Engineer: A proline lies between a histidine and a leucine in a surface loop of the target, a xylose isomerase-like TIM barrel domain-containing protein. A 64-residue minibinder sits against it.

Target: MSAVGIMQGRLSPARNGRLQSFPVETWRDEFFRAREAGLACLEWVYERQTESDNPLRTDDGLAETQRLAKETGVAVWSVCADYYMTNRLIQSDGKLDAGGVEHLVWLVGRVGALPARHIVLPFVDASSLATPREREGLASLLEAVMPAAEAAGVELHLETDVPPADVVRLMGRSDHPLVRITYDIGNSAALDRDPVEELTALRPWLGSVHVKDRAVGGGSVPLGRGAVDFPTCVRLIREAGFAGEWILQAAREDGVSEVALAIRNRRFVEEHLAAAAGRLI

Starting binder: MRNLSEETSRRYFRWKLVKKKGFSKEEADRAVRGLTVEQIRALLRISDGLTPEELRAAIEEAMR

The predicted pose of the binder on its target:
């Protein structure tokens, strides 16, 4: 099966005009659509707005998710915790939101019960770790949460927008092997980051990859139409030893079915992977 | 543990031996090389209940 997966919601019509949302009405269908698109896995979305309808909250919902994954052969290996983009774990003074930490400890347990391999914590946009005080708060957060992650057998993957040197400084203070980085190719390009510098710095922690394309300072665009240097990014990610799934998180397009778009984007990634392998021989 | 890849299980075991169980880096590296992933996962499940000496003995027994 393909090394390519997809972010939940991208196989469903946009919900309330949002690029990414848990697909309350269609989450079951997305297993079959992912299979039709030849995708290996779904990355699950967990967000505040649709929390009450998320099947990860209940044992019956977990059992149904497990049955659908088994029936279709489409795995769920990861959960993207958009919940904490609106419910900040780390306050502006660097102190932890105690209720948020308790919620995260609980959610990590649910991720392990799926079972899934990792949870993505997005520290971007509204949840960005913009100041040194906020970045110091991350160390406190990890200290509080890692016992639960260890017990559940779950990696924490941090998705951040901080400069490479600040990420290295932050990650170098923690040597915990279950704390890794999610690299979003498109978000880095939108910040006008040099992929050689950035991937070289984060290589020791690279745990997961989101595939998106964006113009510098702009929103999502079709893969290949933005600022991402895909040949360089794919080569460096492979050279870093990354062997996980490449999670599509690409722009939506009017006039193209979600499945057809997913097939096109899967093939785009696969073609770059193949080209990178050929360059080694 | 049950969801972790072989690579991650080996790195986590090494880390735990050094940071939590008082192993030297050399001792931990030897254990990781000398054990199967199944043995590592089994040792991880019981390791919190073992003293460093008990864990060293369990590792040596598993490596025989």

Analyst: That proline is P177. Every structure and change in binding here is computed, not measured. Edited positions are the binder's, and the residues they touch are the target's.

Engineer: Take N3→T with Y12→S. Loop residue N3 hydrogen-bonds to the G112 and A116 backbones. Y12, in the first helix, packs against E150, H176, P177 and L178 and hydrogen-bonds to E150. Is this variant predicted to bind better?

Analyst: No, far worse, with no reliable placement. Serine probably leaves that patch uncovered, though threonine may share the blame.

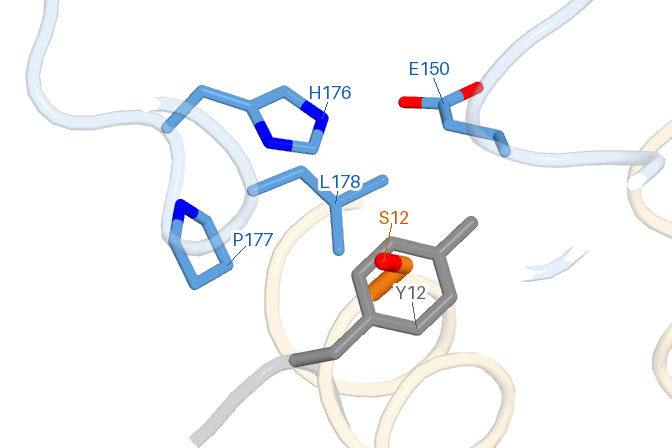
Y12→S beside target E150, H176, P177 and L178, with the old side chain gray, the new orange and the target blue. In every panel, a dashed line is a polar contact in that particular model; a bond that most other predictions lack is treated as absent in the text.

Engineer: Would L4→M with Y12→F tighten or loosen the grip? L4, in the loop, rests on G153 and L178.

Analyst: Tighten it, by prediction, so this becomes the reference. M4 keeps only G153. F12 retains tyrosine's packing without the hydrogen bond, and binder W15 gains E150. The ring seems to matter more than its hydroxyl.

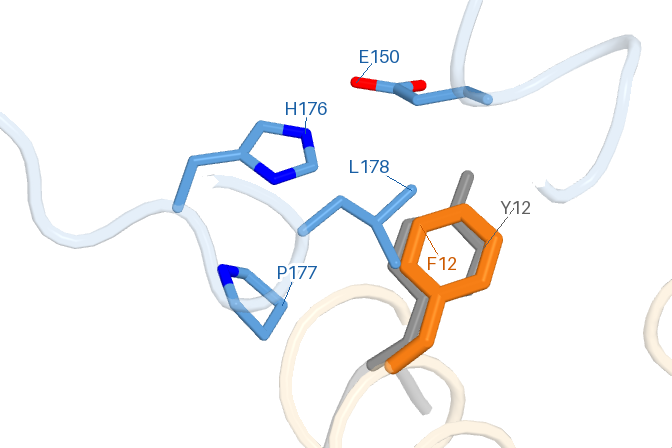
Y12→F beside target E150, H176, P177 and L178.

Engineer: Briefly: N3→Y, F12→N, W15→N and binding? N3 now touches P115, A116, R117 and G153, while helical W15 joins F12 on E150, H176 and P177.

Analyst: Predicted to impair it severely, leaving no dependable pose. Small polar amides are probably poor substitutes for both rings.

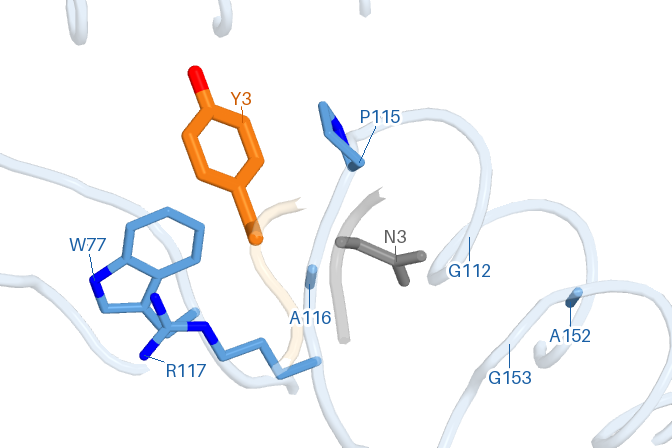
N3→Y, overlaid on the earlier pose, near target P115, A116, R117 and G153.

Engineer: Are M1→N, N3→I and W15→S a gain or a loss? M1 only grazes E150 through G153; the others hold the contacts just described.

Analyst: A large predicted loss, with no settled position. Isoleucine's side chain cannot hydrogen-bond, and serine cannot match tryptophan's surface; either could matter.

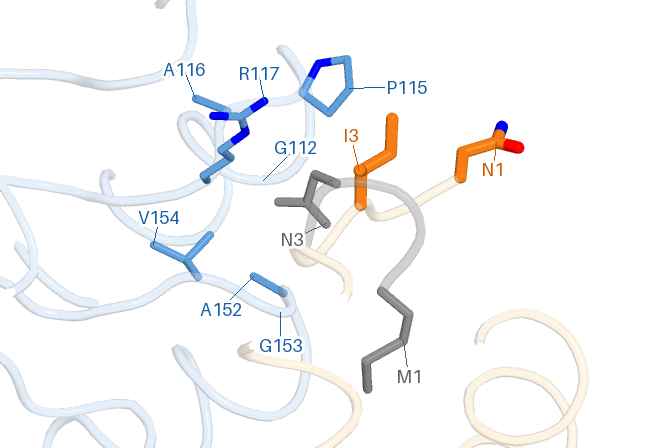
N3→I and M1→N near target P115, A116, R117 and G153.

Engineer: Consider E7→F, F12→R and K19→L. Along the helix, E7 forms a salt bridge with R180, F12 covers the proline patch, and K19 pairs with D175. Is this the better predicted binder?

Analyst: No, much worse, and its placement is uncertain. Removing both salt bridges while putting charge on a largely nonpolar patch may explain it.

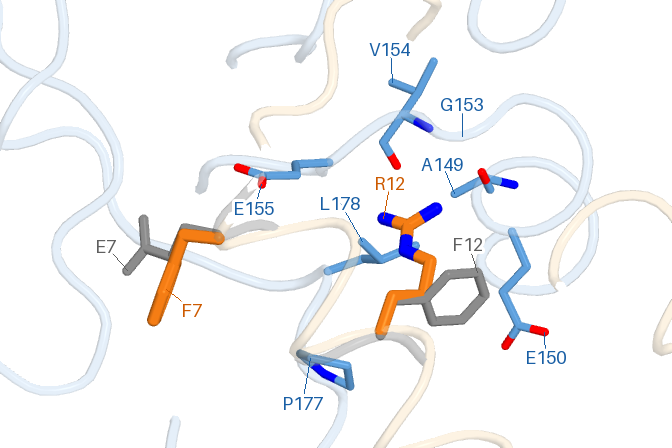
F12→R and E7→F, overlaid on the earlier pose, near target E150, E155, P177 and L178.

Engineer: N3→R, F12→Y and W15→Y alter the loop's backbone contacts and both rings on P177. Tighter or looser?

Analyst: Much looser, as modelled, with no trustworthy pose. Tyrosine fits at 12 in the starting design, so the long arginine or the smaller ring at 15 may contribute.

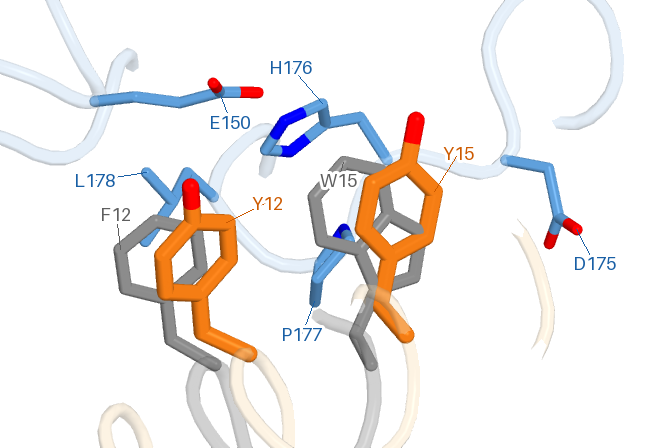
F12→Y and W15→Y beside target E150, D175, H176, P177 and L178.

Engineer: What about N3→H with E7→R? N3 hydrogen-bonds along the target backbone, and E7 pairs with R180.

Analyst: Predicted to improve binding, and both edits join the reference. H3 packs on P115 and G153, keeps the hydrogen bonds to A116, R117 and G153, and adds one to A152's backbone. M1 settles onto G153. R7 faces a like charge in R180, so histidine is the likelier help, though it isn't isolated.

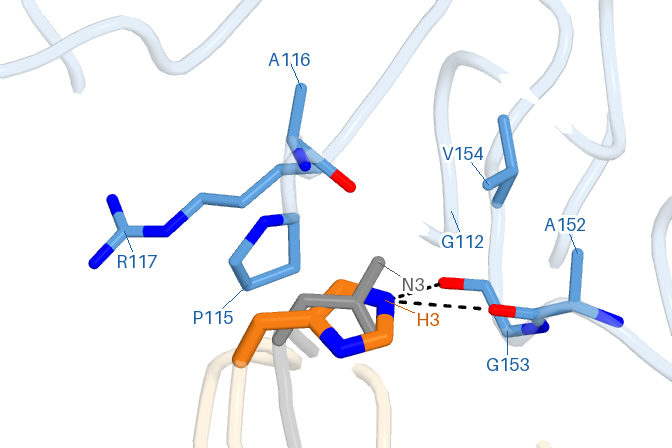
N3→H among target P115, A116, R117, A152 and G153.

Engineer: H3→N, M4→L and F12→L change that hydrogen-bond network, the G153 contact and the ring on the proline patch. Gain or loss?

Analyst: A predicted loss. N3 merely brushes the target, and L12 misses H176, although L4 regains L178. Poorer anchoring in both loop and helix is plausible.

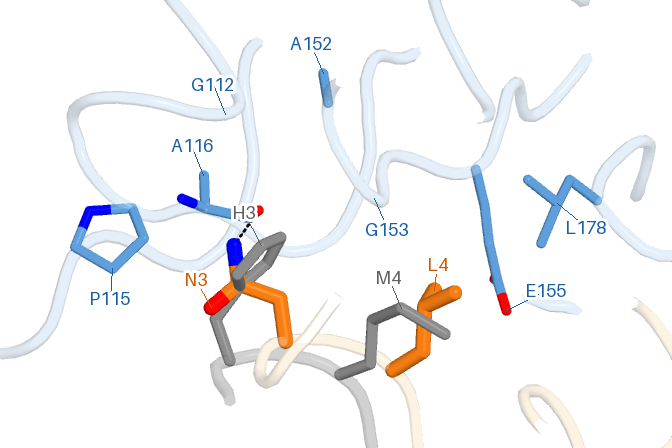
H3→N and M4→L near target P115, A116, G153, E155 and L178.

Engineer: Next, T8→Q with F12→L. Helical T8 packs against and hydrogen-bonds to E155; F12 spans its patch. Predicted better?

Analyst: No, far worse. Q8 keeps the hydrogen bond without the packing, and L12 again misses H176. Both seem to fit less snugly.

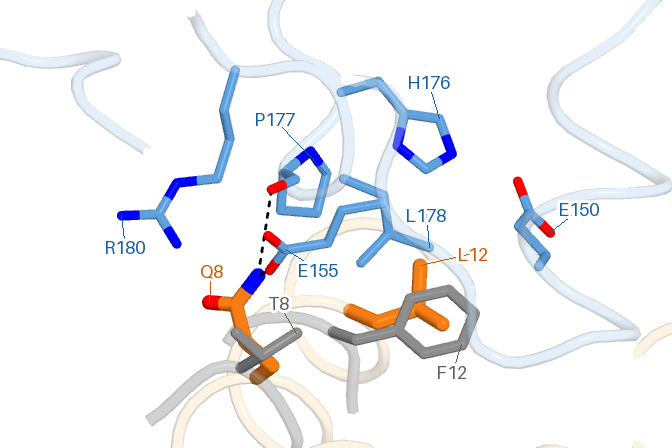
F12→L and T8→Q near target E150, E155, H176, P177 and L178.

Engineer: Would H3→R and T8→F, replacing the contacts around G153 and with E155, tighten or loosen things?

Analyst: The prediction is far looser, with no convincing placement. Phenylalanine cannot hydrogen-bond to E155, and both larger side chains may crowd the surface.

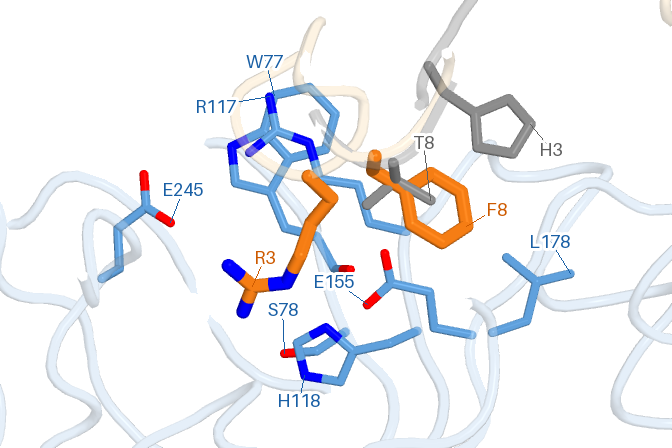
H3→R and T8→F, overlaid on the earlier pose, near target W77, R117, E155 and L178.

Engineer: And M4→A with F12→L, where M4 touches G153 and F12 covers P177 and its neighbours?

Analyst: Predicted to impair binding greatly. The binder shifts, A4 has no lasting contact, and L12 keeps only E150 and P177. Binder K16 gains a salt bridge to E150, apparently too little to offset the lost packing.

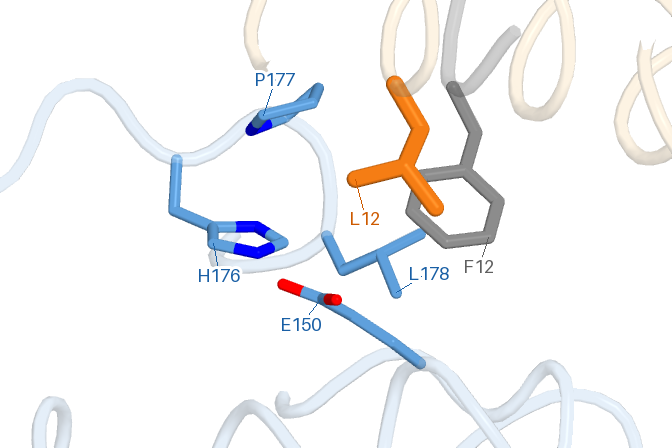
F12→L beside target E150, H176, P177 and L178.

Engineer: Take M4→L, F12→Y and R45→E. The first two sit on G153 and the proline patch; R45, in the third helix, has no regular partner. Gain or loss?

Analyst: A large computed loss. L4 moves to E155 and L178, and H3 loses its backbone bond to R117, suggesting a disturbed loop. Y12 keeps the packing and E45 stays clear, so contacts explain the drop only partly.

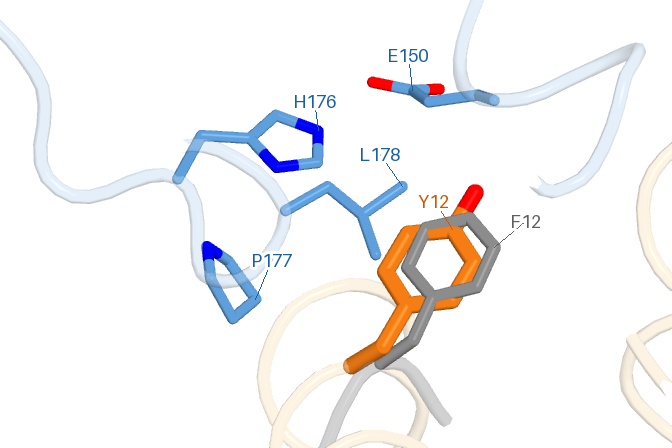
F12→Y beside target E150, H176, P177 and L178.

Engineer: H3→T and M4→N replace the loop residues lying on P115 and G153. Is that predicted to bind better?

Analyst: No, far worse, without a credible pose. The helix sequence is unchanged, which suggests the loop matters in its own right.

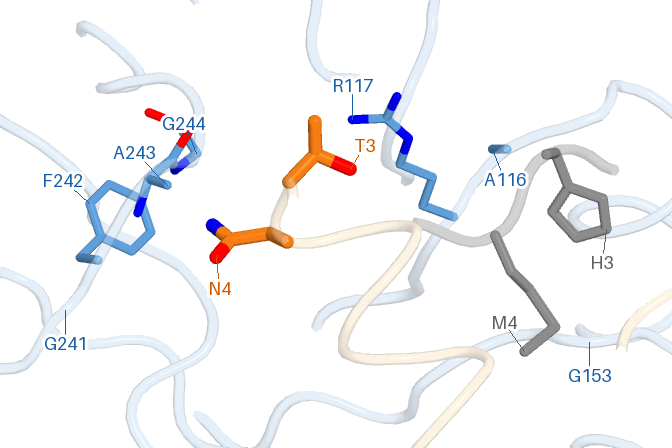
H3→T and M4→N, overlaid on the earlier pose, near target A116, R117, G153 and F242.

Engineer: Now M1→N, R2→N and F12→P. M1 rests on G153, R2 has no consistent contact, and F12 covers its patch. Tighter or looser?

Analyst: Much looser in the prediction, and in a different pose. Neither asparagine holds the target, and P12 reaches only P177 and L178. Proline probably also strains the helix.

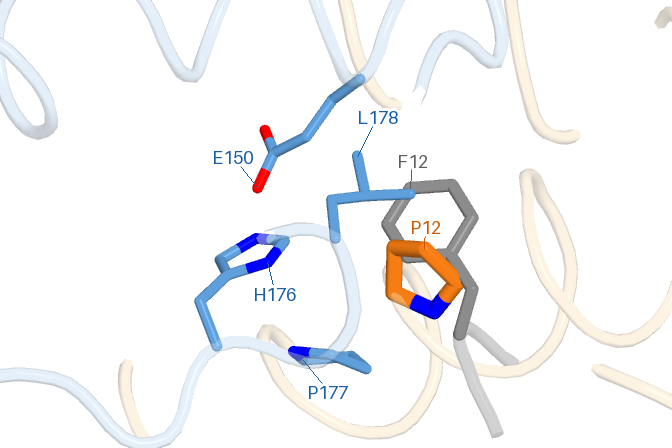
F12→P beside target E150, H176, P177 and L178.

Engineer: Briefly: M1→F, R2→Y, S5→T and binding? Of these loop residues, only M1 has a steady partner, G153.

Analyst: Predicted to improve it, giving a new reference. F1 only skims A151, but Y2 packs against P115 and T5 against R117. The broader loop contact probably helps, though no edit can be credited alone.

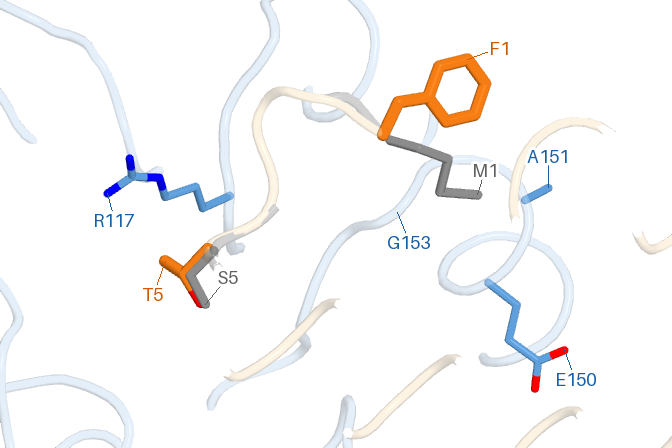
M1→F and S5→T near target R117, E150, A151 and G153.

Engineer: Is F1→G with F12→Y a gain or a loss? F1 skims A151, and F12 lies on the proline patch.

Analyst: A large predicted loss. G1 grazes A152 and Y12 keeps the packing, but H3 loses its bonds to A152 and G153, and K19 its salt bridge. Glycine may loosen the loop, or the hydroxyl may nudge the binder.

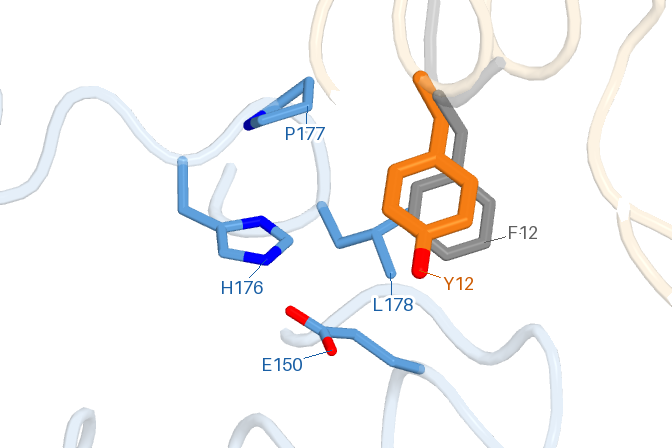
F12→Y beside target E150, H176, P177 and L178.

Engineer: Which design is best overall?

Analyst: The one carrying M1→F, R2→Y, N3→H, L4→M, S5→T, E7→R and Y12→F. It is predicted to bind far better than the start, with a confidently modelled interface.

Final binder: FYHMTERTSRRFFRWKLVKKKGFSKEEADRAVRGLTVEQIRALLRISDGLTPEELRAAIEEAMR

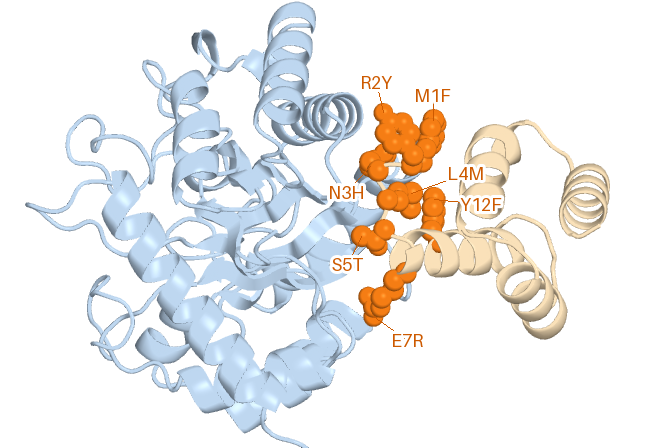
The final complex, with the target pale blue, the binder pale orange and the changed side chains as orange spheres.

Engineer: What does this target want from a binder?

Analyst: The predictions favor two anchors. In the helix, they favor aromatic F12 and W15 over target E150, H176 and P177, with F12 reaching L178. Compact, polar T8 meets E155, and positive K19 pairs with D175. The salt bridge to R180 appears dispensable.

In the loop, they favor histidine at 3 for hydrogen bonds to the target backbone, with Y2, M4 and T5 packing on P115, G153 and R117.

They disfavor shrinking either helix ring, putting charge or proline at 12, enlarging 8, or replacing H3. Even tyrosine at 12 appears only in poorer variants once phenylalanine is in place. Since edits always come in groups, each preference remains an inference.